# Side-chain replacements in a minibinder against RimM

The target was the bacterial ribosome maturation factor RimM, possibly a single domain of it: MAESAGGLLWAGKIVAPHGLKGGLKVRTSPDRFPLLENCRRLVLRHADGRLDPRQVMLAAAGKKGFFLRLRDVEEIDEAEKLCGCDILIDPAEIPEDPRDDRYPFKLIGLSVVDGRLGDLGTVEDFFTTAAHGILVVEGRFGEVLIPAIGRFLTEIDRERGIIVADLPEGLVATE

The starting design was an 80-residue minibinder: RRRTLWERAERYVLQQAQVLLAQNPDLGDEIEATLRKTDDGEFEGTLTHGGRILQEIILPAPDFDDDEPFPDKTTTVRRR

In silico complex, binder last:
């Protein structure tokens, strides 16, 4: 049976060359900046679905988006051929940062167990509001969207791969 | 497979309406949820009852095409 450990996360799209030397402009949202800033490797997904692993040489945020330099992309003609690619990142490629265990991308792959509802599933993705992060959990209740705040996420046990949750009434549709 | 930010923003706002209804029996059976794109390009979800704003939720959005229309959307959320 195929393993699905640590699926690839969408981190943005290459939209234009940047400069004449192979730089790339990336369109993405600010919640993806930590993925892009901290990865050493990424995977380009071409329009035909082909996966194209690349090494990151430079990553920098700017006012109008994110900029990348990739190994072996050194001319504007080469950069132009990559426009339209999705950027995918394996969360396992990002170095651990002990400063904040609640940062949403660090929670990808953990199981969420609610004290009243039991197993809610696995954290598959995330996004943010102005107030906090939101975990996208997929499991037996379908897609459940959980604010990543201490009131709701009462314990994170990385050795067991489990987040303990205490969710308010109404958050999960139980039918 | 990857839902758009708009789709997830809507789902989250509708979920929050259900949380408010569950926590507030005095609200009756319905909350209106309005989603709109702000002048700054963010999504704003506004939960109202009887014309009063109960909650506002701001979600940063990825850049859409500058010309893409985003008309306001209002949904009536009924108590489960």
């Amino acid at each position: 049976m195929a393993e699905s450990a640590g699926g690839l996360l969408w981190a943005g799209k290459i939209v234009a060359p940047h400069g004449l030397k192979g730089g790339l402009k990336v369109r993405t949202s600010p919640d993806r900046f930590p993925l892009l800033e901290n990865c050493r490797r990424l995977v380009l997904r071409h329009a035909d679905g082909r996966l194209d692993p690349r090494q990151v040489m430079l990553a920098a945020a700017g006012k109008k988006g994110f900029f990348l330099r990739l190994r072996d992309v050194e001319e504007i003609d080469e950069a132009e051929k990559l426009c339209g690619c999705d950027i995918l990142i394996d969360p396992a490629e990002i170095p651990e940062d002990p400063r904040d265990d609640r940062y949403p991308f660090k929670l990808i792959g953990l199981s969420v167990v609610d004290g009243r509802l039991g197993d809610l599933g696995t954290v598959e993705d995330f996004f943010t509001t102005a107030a906090h992060g939101i975990l996208v959990v997929e499991g037996r209740f379908g897609e459940v969207l959980i604010p990543a705040i201490g009131r709701f996420l009462t314990e994170i046990d990385r050795e067991r791969g489990i987040i303990v949750a205490d969710l308010p009434e109404g958050l999960v549709a139980t039918e | 497979r990857r839902r758009t930010l708009w789709e997830r923003a809507e789902r989250y706002v509708l979920q929050q309406a259900q949380v408010l209804l569950a926590q507030n029996p005095d609200l009756g059976d319905e909350i209106e949820a309005t989603l709109r794109k702000t002048d700054d390009g963010e999504f704003e979800g506004t939960l109202t009852h009887g014309g009063r704003i109960l909650q506002e939720i701001i979600l940063p959005a990825p850049d859409f095409d500058d010309d893409e229309p985003f008309p306001d959307k209002t949904t009536t959320v009924r108590r489960r």

The site centred on RimM strands bearing Phe127, Thr129, Ile134, Leu145 and Pro147, flanked by the acidic Asp125 and Glu143. The binder laid its first helix across this surface and out to the target loop around Leu171. Its third strand made a backbone hydrogen bond from Ile58 to target Ala130, and the following loop reached target Arg27.

All structures and binding effects described here came from computation, not from measurement. Each candidate was compared with the parent sequence, meaning the best design up to that point.

## L59T

L59T was predicted to be beneficial. Leu59, in the binder's third strand, had rested against target Phe127 and Thr129, whereas the smaller threonine kept only Phe127. Threonine's branched side chain suits strands, which may have helped, but the contacts alone did not explain the gain. This candidate became the parent sequence.

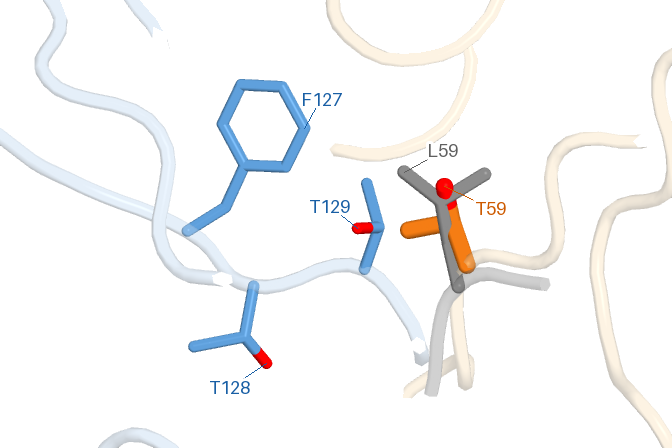
L59T beside target Phe127, Thr128 and Thr129, with the old side chain in gray, the new one in orange and target residues in blue. These views use one predicted model apiece and draw its polar contacts as dashes; a bond that most other predictions lack is treated as absent in the text.

## R3M

The modelled interaction got weaker with R3M. Arg3, in the binder's N-terminal loop, had lain against target Glu143 and formed a salt bridge with it. Uncharged methionine only grazed that glutamate. Binder Tyr12 gained a contact with target Phe127, but this apparently did not make up for the lost charge pair, and Arg3 stayed.

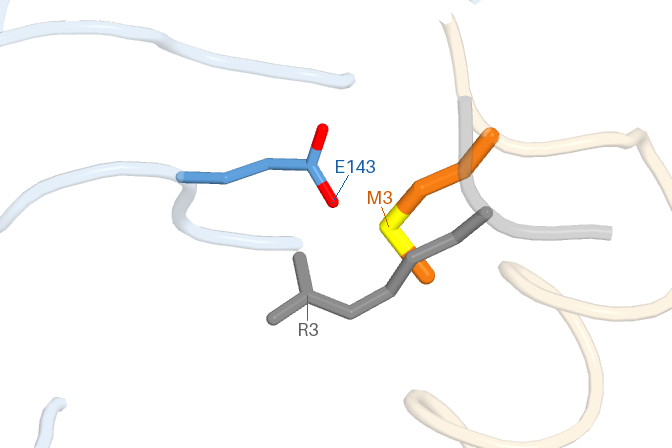
R3M shown with target Glu143.

## Y12R/R80W

Together, Y12R and R80W were expected to reduce affinity sharply. Tyr12, in the first helix, had nestled against target Thr129, Ile134, Leu145 and Pro147. The binder's C-terminal Arg80 had hydrogen-bonded to the backbone of target Gly170 and touched Ala173.

The candidate could not be placed reliably on RimM, so its new contacts were unknown. Putting a charge on a largely hydrophobic patch was a plausible cause, though the change at Arg80 could also have contributed. Neither replacement was kept.

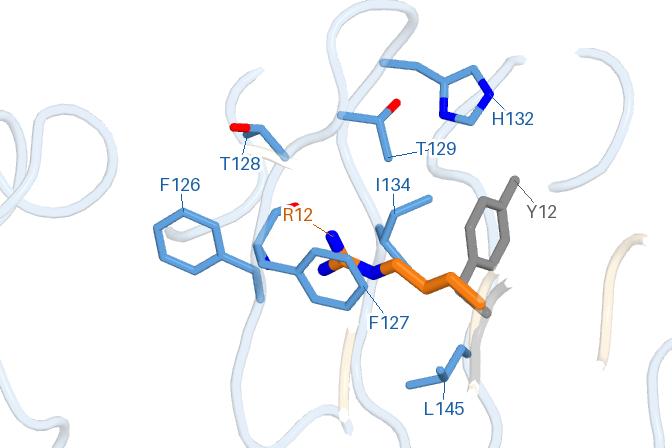
Y12R, with the variant laid onto the earlier design's pose, near target Phe127, Thr129, Ile134 and Leu145.

## T59F/A61T

With T59F/A61T, the modelled interaction got stronger. Phenylalanine at binder position 59 lay against both target Phe127 and Thr129, where threonine had reached only the former. In the next loop, Ala61 had made no steady contact, and Thr61 just brushed target Pro30. Elsewhere, binder Arg8 lost its salt bridge to target Glu143.

An aromatic ring beside Phe127 offered a reasonable explanation, but the two replacements were not tested apart. Both entered the parent sequence.

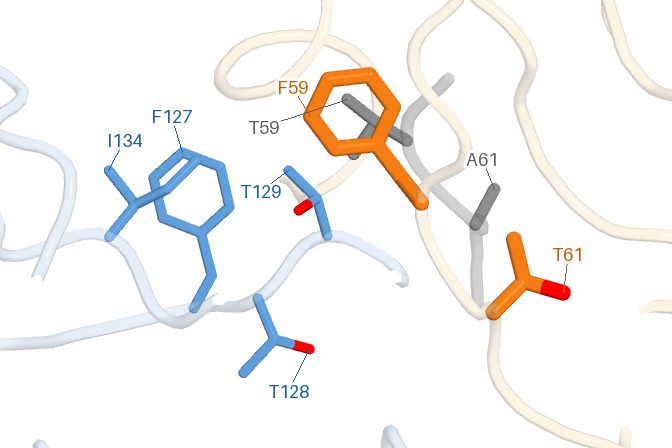
T59F/A61T near target Phe127, Thr128, Thr129 and Ile134.

## F64S

F64S was predicted to be neutral. Phe64, in the binder loop after the third strand, had only skimmed target Arg27, and serine did the same. The large ring therefore seemed to contribute little to the interface. The parent sequence was unchanged.

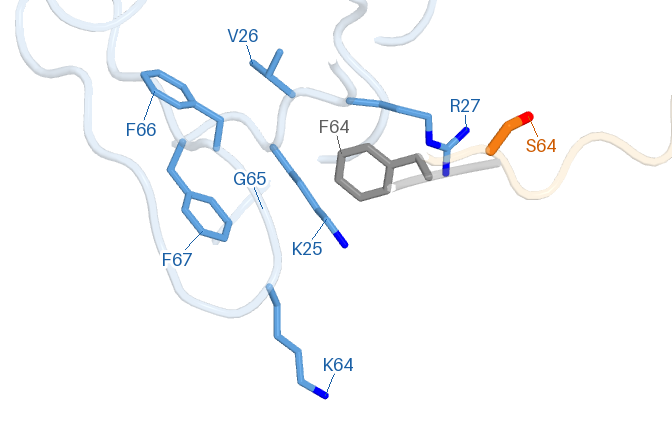
F64S near target Lys25, Arg27, Lys64 and Phe66.

## F59L/T61P

The pair F59L/T61P was predicted to be harmful. Leucine met the same target residues as binder Phe59, namely Phe127 and Thr129, and proline stayed as marginal to target Pro30 as Thr61 had been. The salt bridge from binder Arg8 to target Glu143 even returned.

The contacts thus left the loss unexplained. Leucine may have fitted less closely than the flat ring, or proline may have constrained the loop unfavorably. Phe59 and Thr61 were retained.

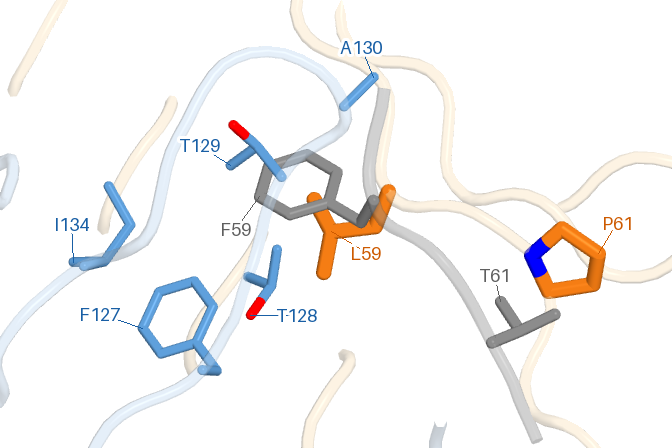
F59L/T61P near target Phe127, Thr129, Ala130 and Ile134.

## R2K/E68Q

No real change in affinity was expected from R2K/E68Q. In the parent sequence, Arg2 of the N-terminal loop formed a salt bridge with target Asp125, while lysine only grazed target Ser4 and Glu124. Binder loop position 68 had no steady contact as either glutamate or glutamine.

Binder Arg8 regained its bridge to target Glu143, so one charge pair may have offset another. The candidate was not carried forward.

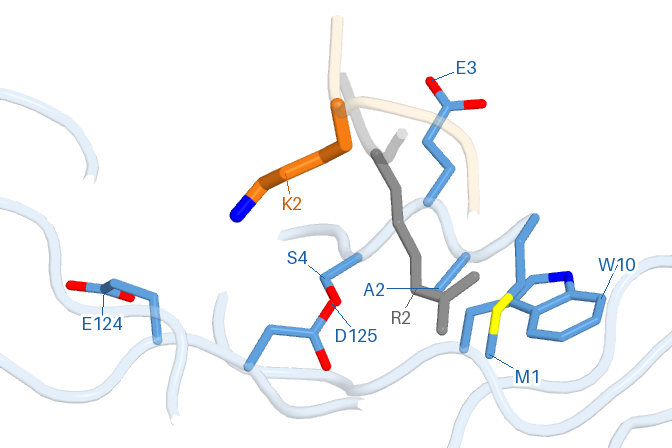
R2K near target Ser4, Trp10, Glu124 and Asp125.

## R11Y/F64Y

R11Y/F64Y was predicted to be deleterious. Arg11, in the first helix, had formed a salt bridge with target Glu143. Tyrosine instead hydrogen-bonded to that residue's backbone and leaned on target Leu145. Binder Tyr64 remained at the fringe of target Arg27, like the phenylalanine before it.

Since position 64 had tolerated serine, the lost charge at position 11 was the likelier cause, although it was not isolated. Both replacements were dropped.

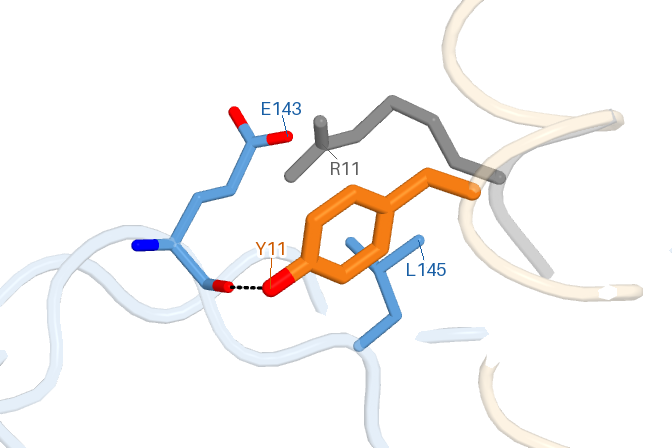
R11Y beside target Glu143 and Leu145.

## Y12I

On its own, Y12I was expected to reduce affinity. Binder Tyr12 had covered target Ile134, Leu145 and Pro147. Isoleucine kept Ile134 and Leu145 and added Phe127, but no longer reached Pro147, and the returning bridge from binder Arg8 to target Glu143 did not rescue it. Hydrophobic character alone seemed insufficient here without the ring's shape and reach, so tyrosine stayed.

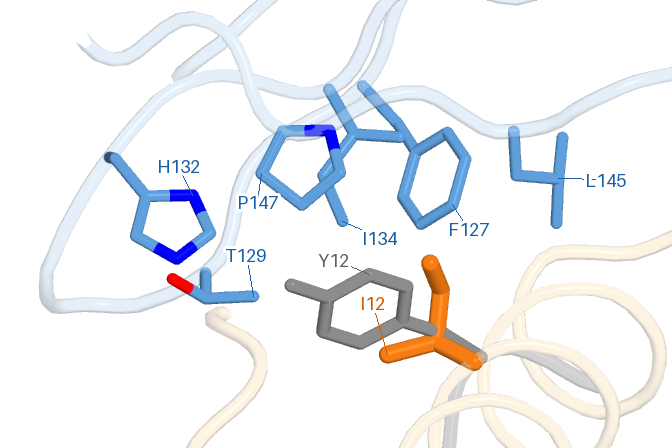
Y12I among target Phe127, Ile134, Leu145 and Pro147.

## Q18E/F59M

The modelled interaction got much weaker with Q18E/F59M. Position 18, in the first helix, lay at the edge of target Gly170 as either glutamine or glutamate. Methionine at binder position 59 kept target Thr129 but lost Phe127. Binder Arg80 also lost its hold on target Gly170 and Ala173, while Arg8 again paired with target Glu143.

Losing Phe127 may have been costly, and the new negative charge near target Glu169 may have disturbed that end of the interface. The effects could not be separated, and the candidate was set aside.

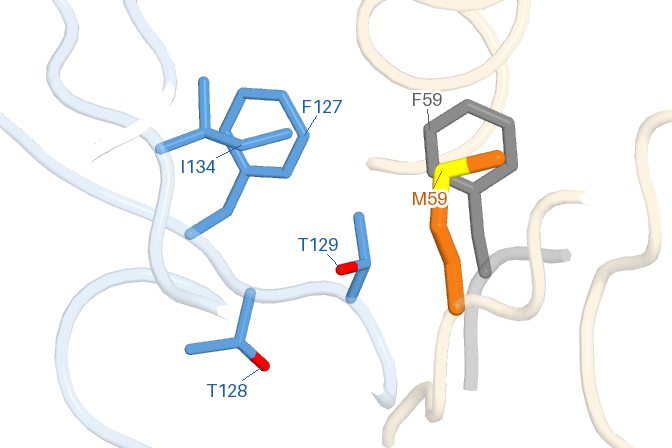
F59M near target Phe127, Thr128, Thr129 and Ile134.

## E68K

Reversing a charge with E68K was predicted to be harmless. Neither side chain at this binder loop position made steady contact with RimM, which probably explained the indifference. The parent sequence kept its glutamate.

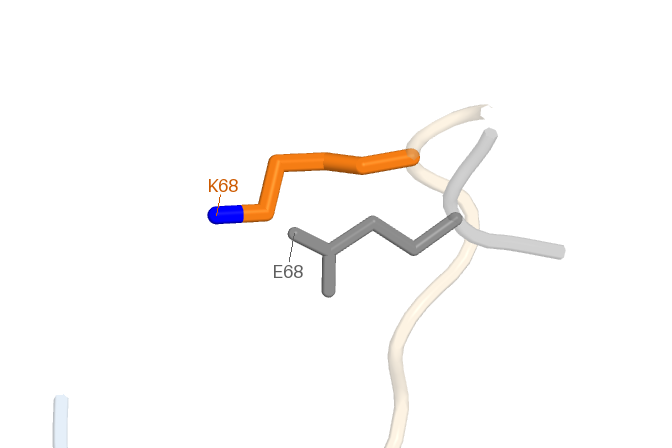
E68K, with the old binder laid onto the new pose and no target residue close enough to be drawn.

## D63E

D63E left the modelled interaction about the same. Asp63, in the same binder loop, had brushed target Thr28 and Lys64, and the longer glutamate brushed target Arg27 and Lys64. Neither formed a salt bridge with those basic neighbors, so the extra length apparently bought nothing. It was not adopted.

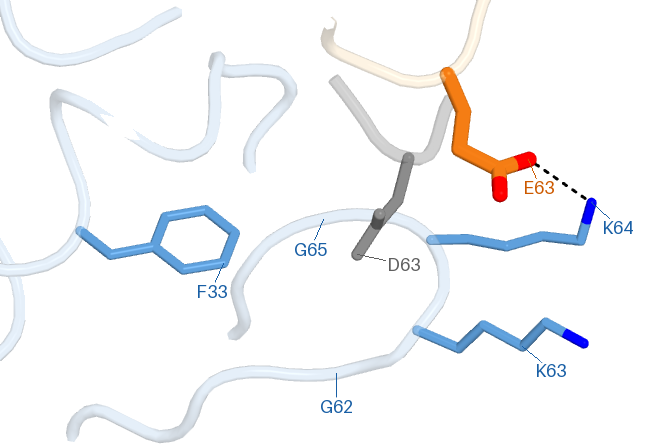
D63E near target Phe33, Lys63 and Lys64.

## Y12H

A loss of affinity was predicted for Y12H. Of the target residues under binder Tyr12, histidine retained Ile134 and gave up Leu145 and Pro147. The bridge from binder Arg8 to target Glu143 reappeared as well. The smaller, more polar ring seemed a poor cover for this hydrophobic patch, and Tyr12 remained.

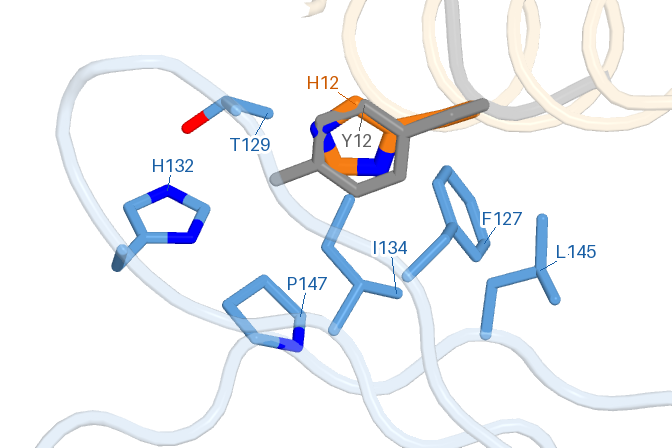
Y12H among target His132, Ile134, Leu145 and Pro147.

## F64M

For F64M, the predicted effect was neutral. Methionine settled against target Arg27, which binder Phe64 had scarcely reached, yet the closer contact brought no evident benefit. As with serine, this suggested a permissive position. The parent sequence stood.

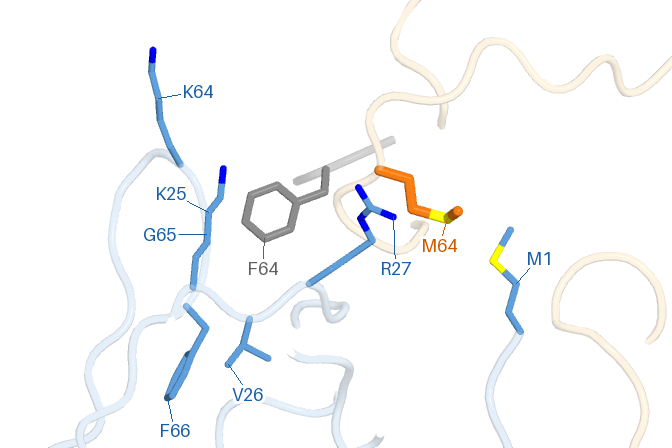
F64M near target Lys25, Arg27 and Phe66.

## Y12W

Y12W was predicted to be harmful. Tryptophan kept binder Tyr12's contacts with target Ile134, Leu145 and Pro147 and added Phe127 and His132, so lost contacts could not explain the result. Taken with isoleucine and histidine, it suggested that a specific fit mattered more than the area covered. The replacement was not kept.

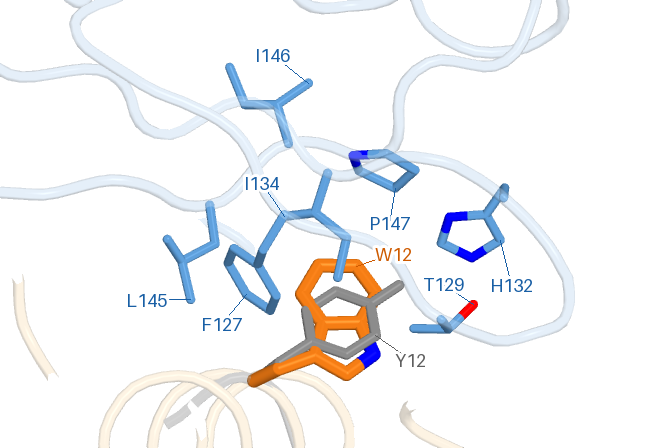
Y12W among target Phe127, His132, Ile134, Leu145 and Pro147.

## The resulting design

The best design overall was the T59F/A61T candidate, which differed from the start by L59F/A61T: RRRTLWERAERYVLQQAQVLLAQNPDLGDEIEATLRKTDDGEFEGTLTHGGRILQEIIFPTPDFDDDEPFPDKTTTVRRR

It was expected to bind more strongly than the starting design, and its interface was modelled with confidence.

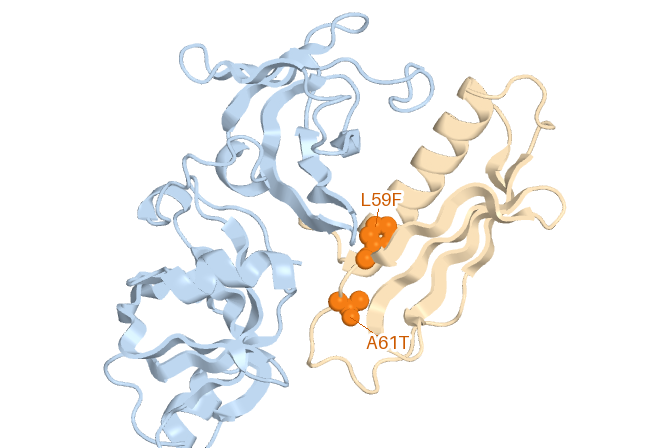
The whole final complex, with the target in pale blue, the binder in pale orange and the side chains that differ from the start as orange spheres.

## What RimM wanted from a binder

The predictions favored tyrosine at binder position 12, over target Ile134, Leu145 and Pro147, and disfavored isoleucine, histidine and tryptophan there. Beside target Phe127 and Thr129, they favored Phe59 in combination with Thr61. Size alone was no guide at position 59, since threonine had outdone leucine.

Along the acidic flank, they favored keeping arginine at binder positions 3 and 11, facing target Glu143. Binder Arg8's bridge to that glutamate came and went without tracking improvement. Binder positions 63, 64 and 68 tolerated change but offered no gain.

The final model also rested on binder contacts never tested alone: Arg8 with target Asp125, Gln15 with the Leu145 backbone, Val19 with Pro168 and Leu171, Ile58 with the Ala130 backbone, Asp65 with Arg27, and Arg80 with the Gly170 backbone. The predictions argued most strongly against Y12R/R80W and Q18E/F59M, each of which altered a central hydrophobic contact together with a residue near target Gly170.